# Shaping a Minibinder to the Surface of Dihydroneopterin Aldolase

The binder covered a surface of 7,8-dihydroneopterin aldolase from Bacteroidales made up of a short helix, neighbouring strand residues and a long loop containing proline, glycine and aspartate.

Target sequence: MLFRSKIYLKNVRFHAYHGVLPQETQVGNDYVVNLDVSYDFSKAMETDELAGTLNYAELYELVKQEMEIPSKLLEHVAGRIGKRLFAEYPTIQKIQLAITKVNPPFGADCDGAGVEVVLTNDKTL

The minibinder, 84 residues long, met this surface with four strands.

Starting sequence: SRLRRRIEDFLREALSRDEDGVQYAKIYEDDDYIYVGRVGINNGRYIFQLQKYDRERKSSRWKKLRTNDMDEALEALVDFAESQ

Backbone model:
């Protein structure tokens, strides 16, 4: 009966120190994170029990912890978050994660630049 | 003020650069704040940004304006930098 279900974090803001430029590592940048987690919560839809779903407050805390650890590349941050999500919540089917650096320092008139990954829980890999 | 002079020097340096006018530099710092300037160009218009980083809170405020008027840019950035 259930075809698709997701739990998500939308436009979560962080101040973090990712990047390769000396100014970025010293004063940081603002970041916006979007996370979609494909997770079967059909049981919670029927029972209203917390055990039947994934706690988005826990997803937020995981993302926050990884954002607090600087990396040179946002690709690396995305990789860390993805790996940890599948390790700690092995029943997650798929994640879609976007990390945007707000006002990036390359001179463009843009709202942001960043990375996005779609990762599936593939036990064969 | 020293902060005003440093902002002015940053703006003058941006105008003298030979490339696309892109500049990203620490302008000034004291015990409480670090100020980082950014300059870009889009469609022939300068984009000036000043980041005021709060050392204690580990957070920033930003001022961004699009102008080719350097007096306007200087006053706006100085007013921002000196605001609470």
């Amino acid at each position: 009966m259930l075809f698709r279900s997701k739990i998500y974090l939308k436009n979560v803001r962080f101040h973090a120190y990712h990047g390769v430029l000396p100014q970025e590592t010293q004063v940081g940048n603002d970041y916006v994170v979007n996370l979609d987690v494909s997770y079967d919560f059909s049981k919670a839809m029927e029972t209203d029990e917390l055990a039947g779903t994934l706690n988005y407050a826990e997803l937020y805390e995981l993302v926050k912890q990884e954002m607090e650890i600087p990396s040179k590349l946002l690709e690396h941050v995305a990789g860390r978050i993805g790996k940890r999500l599948f390790a700690e919540y092995p029943t997650i089917q798929k994640i879609q994660l976007a990390i945007t650096k707000v006002n990036p320092p390359f001179g463009a008139d843009c709202d942001g630049a960043g990375v996005e990954v779609v990762l599936t829980n593939d036990k064969t890999l | 003020s020293r902060l005003r002079r440093r902002i002015e020097d940053f703006l003058r340096e941006a105008l003298s650069r030979d490339e696309d006018g892109v500049q990203y530099a620490k302008i000034y710092e004291d015990d409480d704040y670090i100020y980082v300037g950014r300059v870009g160009i889009n469609n022939g218009r300068y984009i000036f940004q000043l980041q005021k980083y709060d050392r204690e809170r580990k957070s920033s405020r930003w001022k961004k304006l699009r102008t080719n008027d350097m007096d306007e840019a200087l006053e706006a950035l100085v007013d921002f930098a000196e605001s609470q």

All structures and binding effects described here were computed, and however reasonable they seem, none was measured. Each candidate was built from, and compared with, the best design so far, called the template. Substitutions always refer to the binder.

## The helix and its surroundings

Candidate 1 combined I34->H and I41->T on strand 2 and was a poorer predicted binder. I34 had rested against target Q26 and V27, whereas histidine reached only V27. Position 41 hardly met the target in either form. The salt bridge from binder K64 to target D109 also disappeared, and neither substitution could be blamed alone.

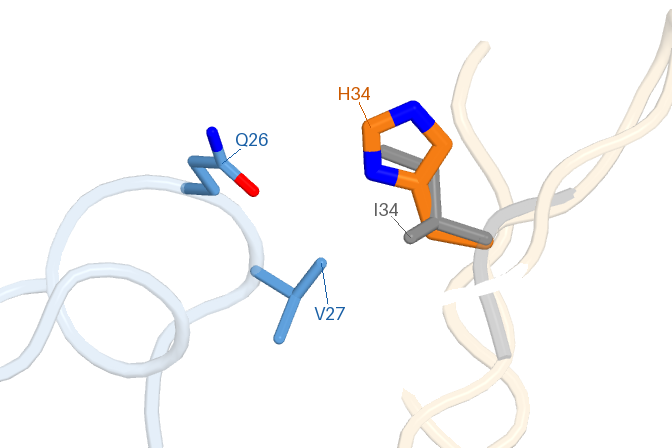
I34->H beside target Q26 and V27, with the old side chain gray, the new one orange and target residues blue. These views use one predicted model apiece and draw its polar contacts as dashes; some don't hold up in repeat predictions, and the text doesn't count them.

With V36->F on strand 2 and Y53->N on strand 3, predicted binding was far weaker for candidate 2. Both original residues had covered target V27, and Y53 had hydrogen-bonded to target Y17. No reliable arrangement of the complex emerged, so crowding by phenylalanine and loss of the tyrosine remained only possible explanations.

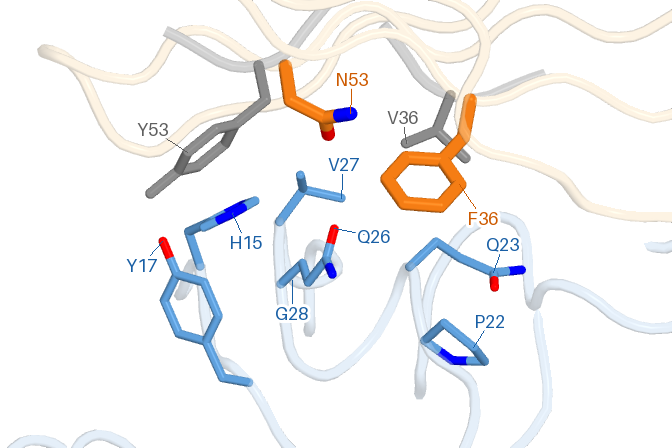
Y53->N and V36->F near target H15, Y17, Q23 and V27.

Candidate 3, carrying Y24->S on strand 1 and R38->H on strand 2, had lower predicted affinity. Y24 had spread across target L21, Q23, E24 and P105, a patch that the small serine only grazed. Histidine stayed against target P105 but lacked the longer arginine's hydrogen bonds to target N29 and the N103 backbone.

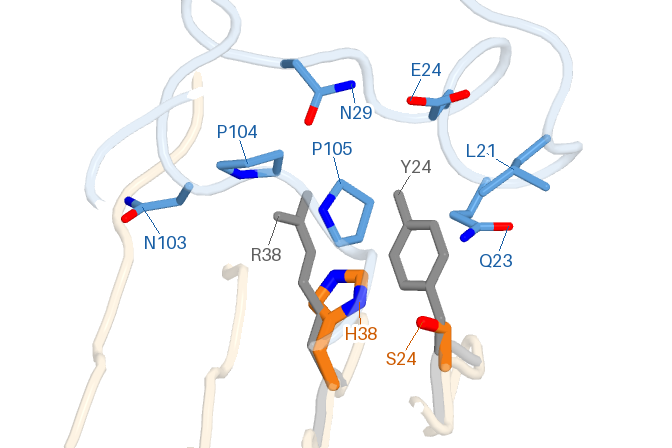
Y24->S and R38->H with target L21, Q23, E24, N29, N103 and P105.

## Along the long loop

In candidate 4, V22->F on strand 1 was predicted to improve binding. Valine had scarcely reached target G107, while phenylalanine lay against P105, F106 and G107. Aromatic rings fit well over proline and the exposed backbone of glycine, which probably outweighed the loss of hydrogen bonds to target Q26 and N29 elsewhere. This candidate became the template.

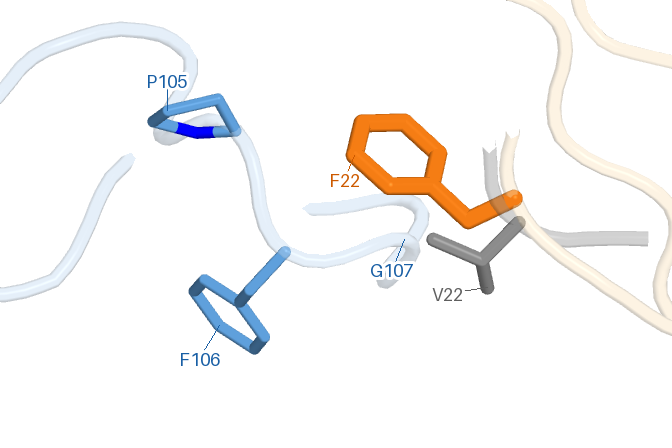
V22->F beside target P105, F106 and G107.

Predicted affinity decreased with R66->Y on strand 4 in candidate 5. Arginine had formed a salt bridge with target D109. Tyrosine still touched and hydrogen-bonded to that aspartate, suggesting that a neutral donor could not replace the positive charge.

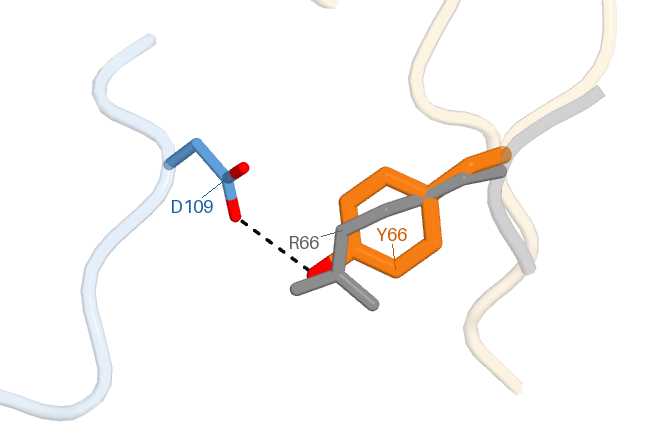
R66->Y beside target D109.

Candidate 6 paired S60->A with R66->S, both on strand 4, and was a much poorer predicted binder. Position 60 remained at the margin of the interface, but S66 had no lasting contact with the target. The missing salt bridge to target D109 was the likelier cause, although the substitutions were not separated.

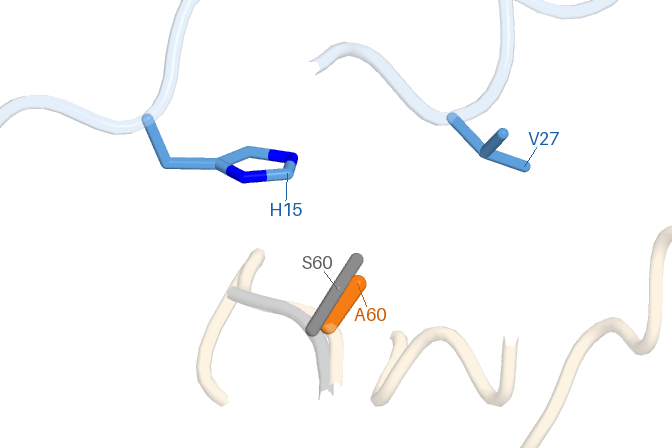
S60->A near target H15 and V27.

## Aromatic contacts flanking the helix

Y24->F and the strand 4 substitution W62->Y were together predicted to impair binding in candidate 7. Phenylalanine retained the tyrosine's contacts, including the backbone hydrogen bond to target Q23, and Y62 lay against target D30 as tryptophan had. Binder R38 left target P105 but regained N29. These contacts offered no clear explanation.

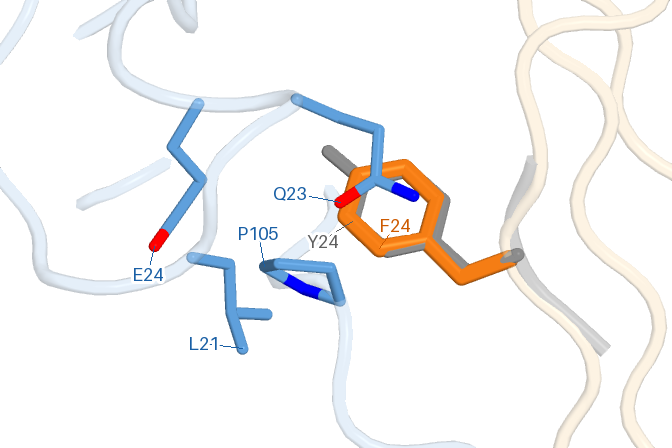
Y24->F among target L21, Q23, E24 and P105.

Candidate 8 carried only Y53->F, and its predicted affinity was far lower. The ring still sat against target H15, Y17 and V27, but without a hydroxyl it lost the hydrogen bond to Y17. So large an effect from removing one oxygen suggested that this bond anchored the interface.

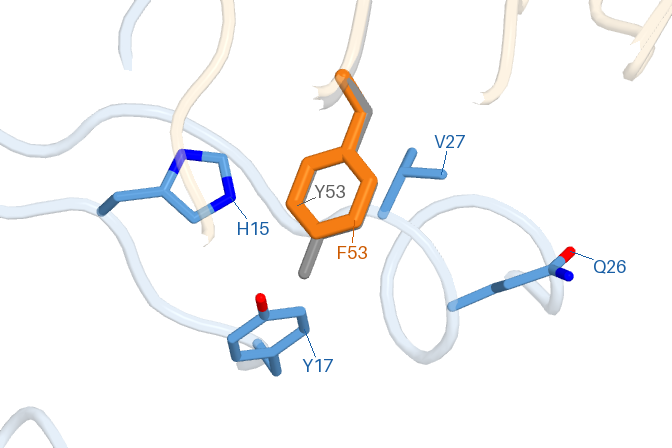
Y53->F with target H15, Y17, Q26 and V27.

## The acidic end of the loop and the helix face

Predicted binding was stronger for candidate 9, which introduced I47->F and Q49->R on strand 3. Phenylalanine extended the isoleucine's contact with target D109 to A108. Glutamine had hydrogen-bonded to target N103; arginine lay along that residue, formed a salt bridge with D109 and bonded to the C110 backbone. Added surface and complementary charge may both have helped, and both substitutions entered the template.

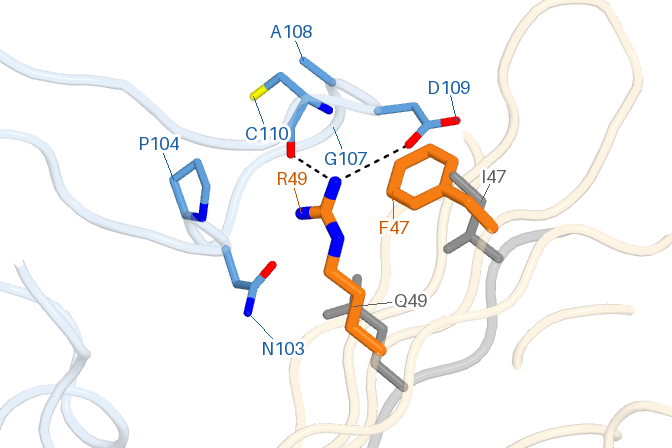
Q49->R and I47->F near target N103, A108, D109 and C110.

Candidate 10, with Y24->F and A25->V on strand 1, was a poorer predicted binder. F24 covered the same patch as tyrosine but lost the backbone hydrogen bond to target Q23, which position 25 only brushed before and after. Farther away, binder R49 lost its salt bridge to target D109.

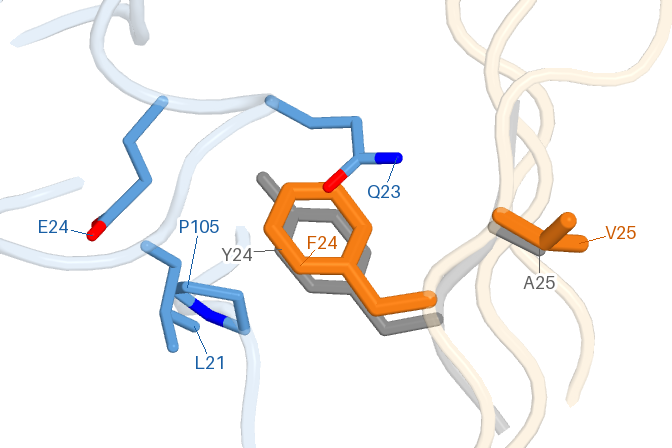
Y24->F and A25->V beside target L21, Q23, E24 and P105.

Y24->F stood alone in candidate 11, and predicted affinity decreased. The ring no longer met target E24, and the links from binder R38 to the target N103 backbone and from binder R49 to target D109 were lost, though other hydrogen bonds appeared. Tyrosine was therefore preferred, perhaps through an indirect effect on how the binder sat, since its hydroxyl had no evident target partner.

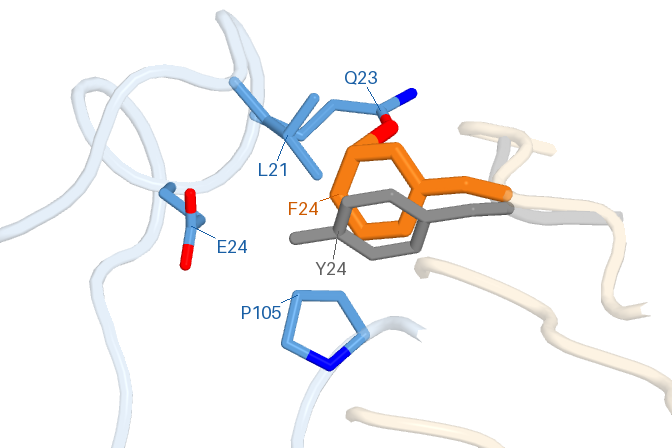
Y24->F with target L21, Q23, E24 and P105.

In candidate 12, Y53->I was predicted to impair binding severely. Isoleucine kept contact with target H15 but lost Y17 and V27, and binder V36 and Q51 also came away from target V27. A branched aliphatic residue apparently supplied neither the reach nor the hydrogen bond of tyrosine.

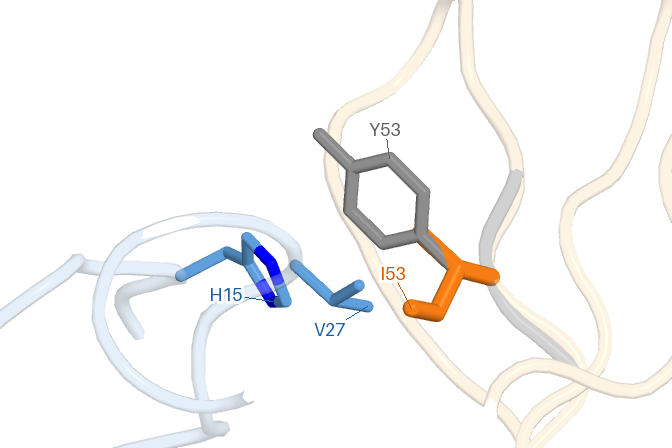
Y53->I near target H15 and V27, with the old binder superimposed on the new pose.

Candidate 13 joined K26->A on strand 1 to F47->L, and predicted binding was weaker. Alanine gave up the lysine's hydrogen bond to target Q26, while leucine touched target D109 without reaching A108. Binder R49 also traded its links to target D109 and C110 for backbone bonds to P104 and F106. Any of these changes could have contributed.

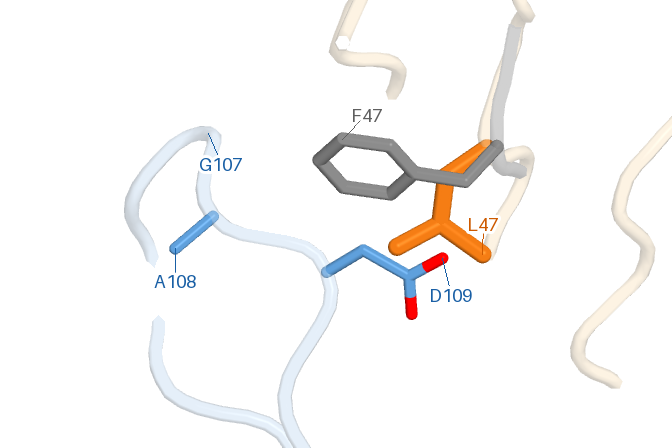
F47->L beside target G107, A108 and D109.

Y53->Q and the strand 4 substitution K58->R made candidate 14 a far poorer predicted binder. The complex could not be modelled with confidence, leaving no new contacts to interpret. Because K58 had only skimmed target H15 and Y17, removal of the tyrosine was the more plausible cause.

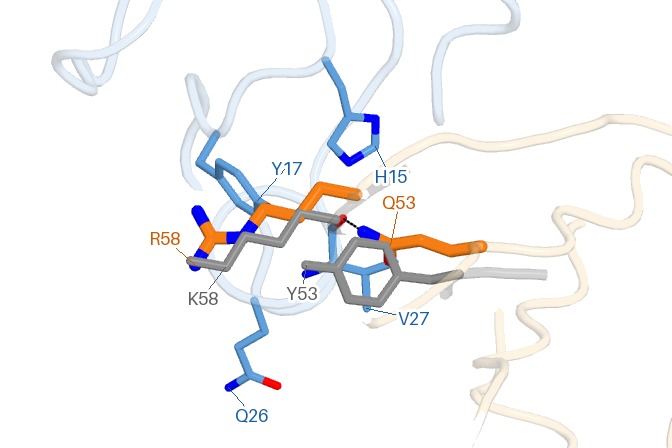
Y53->Q and K58->R near target H15, Y17, Q26 and V27.

Predicted affinity was lower for candidate 15, which combined Y24->F and F47->L. Position 24 kept its contacts, but leucine again fell short of target A108, and binder R49 again lost its links to target D109 and C110. The recurrence suggested that the ring at position 47 had helped to orient the neighbouring arginine.

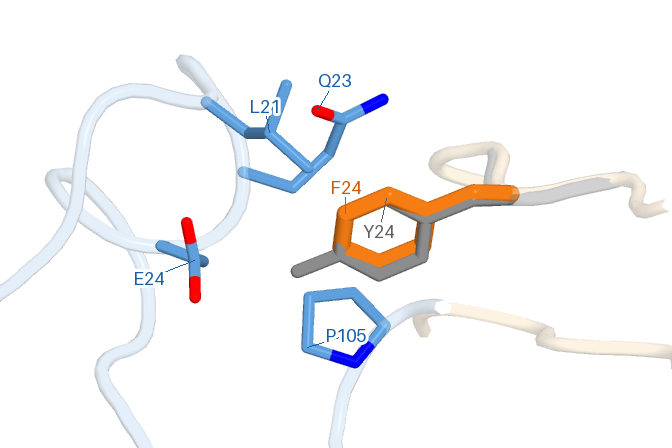
Y24->F near target L21, Q23, E24 and P105.

## The loop backbone and the surface around target V27

Candidate 16 introduced F47->R and R49->V, and predicted affinity increased. Where phenylalanine had simply rested on the loop, R47 hydrogen-bonded to the backbone of target G107 and A108 and took over the salt bridge to D109 from binder R49. V49 hardly reached target N103, while binder N42 and Q51 gained bonds to the target backbone. The positive charge seemed better placed at position 47, and the pair was carried forward.

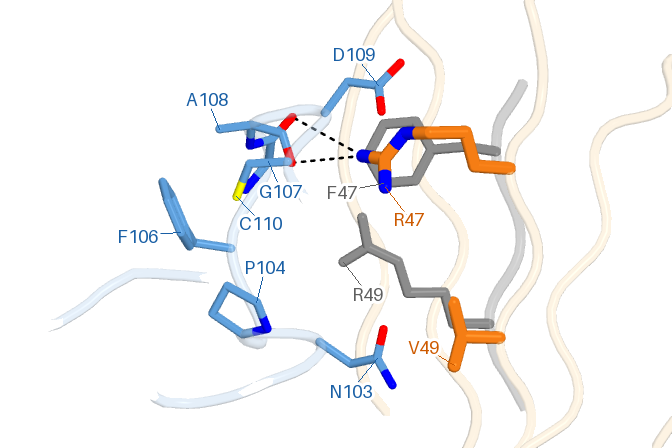
F47->R and R49->V with target N103, G107, A108, D109 and C110.

With V36->I and S60->Y, predicted binding was much weaker in candidate 17. V36 had fitted against target Q23 and V27, and S60 had lain just within reach of target H15, V27 and D30. The larger side chains may have crowded the interface, but no dependable model of the complex was available to confirm this.

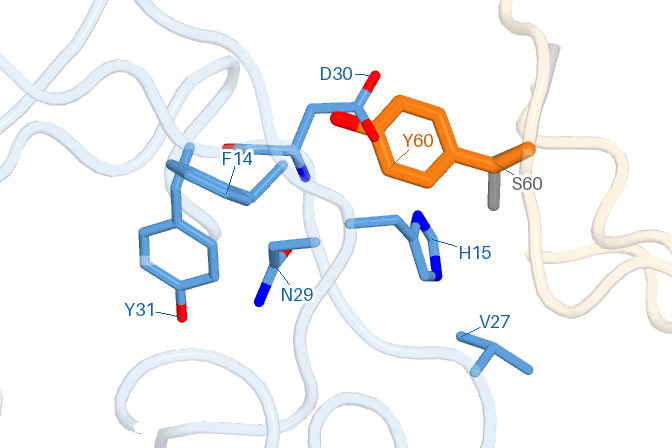
S60->Y near target H15, V27, N29 and D30, with the variant superimposed on the template's pose.

Candidate 18 carried R38->W and Y53->V and had far lower predicted affinity. Tryptophan covered target P104, P105 and G107 but gave up the arginine's hydrogen bonds to N29 and N103. Valine retained only target V27, losing H15 and the bond to Y17. Both substitutions thus removed polar links that nonpolar contact apparently did not replace.

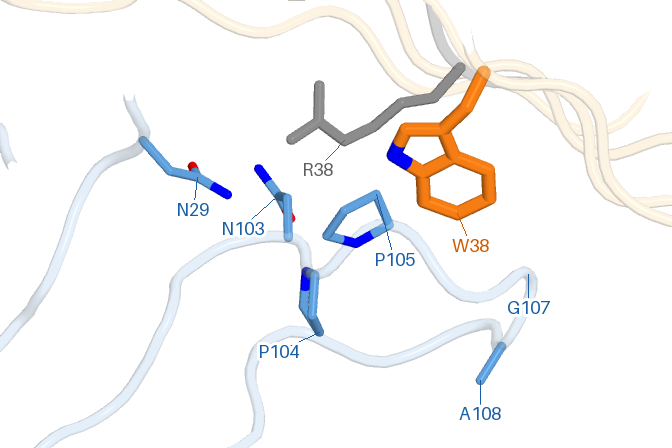
R38->W among target N29, N103, P104, P105 and G107.

V36->I and R47->Y were predicted to impair binding in candidate 19. Isoleucine met target Q23 and V27 as valine had. Tyrosine hydrogen-bonded to the backbone of target F106, G107 and A108 but could not form a salt bridge with D109. Loss of charge was a reasonable explanation, although added bulk at position 36 could not be excluded.

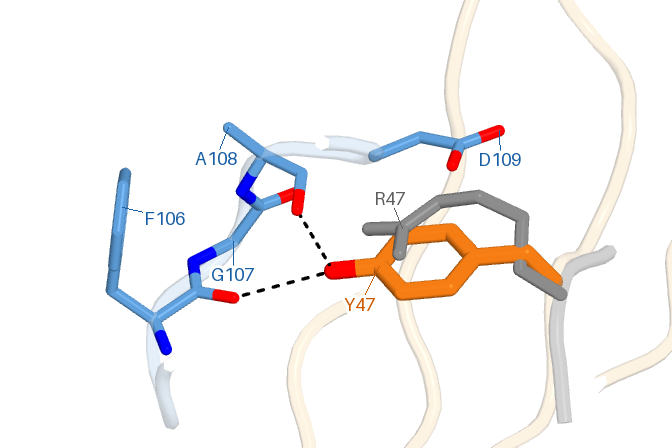
R47->Y beside target F106, G107, A108 and D109.

## The whole interface

Candidate 16 was the best design overall and a far better predicted binder than the starting protein. Its net substitutions were V22->F, I47->R and Q49->V.

Final sequence: SRLRRRIEDFLREALSRDEDGFQYAKIYEDDDYIYVGRVGINNGRYRFVLQKYDRERKSSRWKKLRTNDMDEALEALVDFAESQ

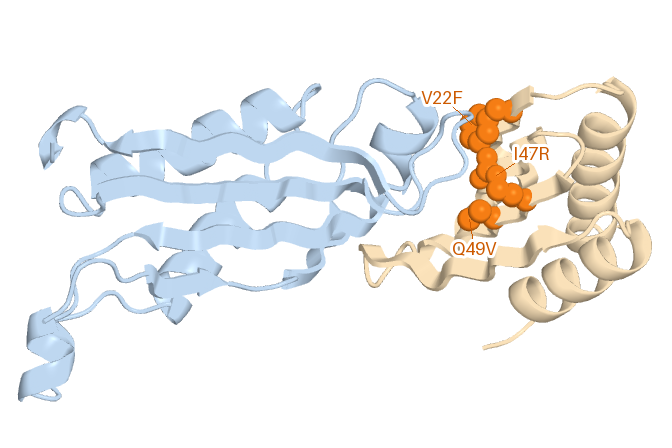
The final complex, with the target pale blue, the binder pale orange and side chains that differ from the start shown as orange spheres.

Around the target helix, the predictions most clearly favored tyrosine at binder position 53, with its ring against target H15, Y17 and V27 and its hydroxyl bonded to Y17. Every candidate lacking it was a much poorer predicted binder. They also favored tyrosine at position 24, for less obvious reasons. Binder I34 and V36 covered target V27, while binder K26 and R38 supplied hydrogen bonds, though none of these was varied alone.

Along the long loop, the predictions favored an aromatic ring at binder position 22, over target P105 to G107, and arginines at positions 47 and 66 to pair with target D109, the former accompanied by valine at 49. They disfavored candidates that neutralized those arginines or removed the hydroxyl from either tyrosine, even when most contacts survived. Less certainly, they also argued against larger side chains at binder positions 36 and 60.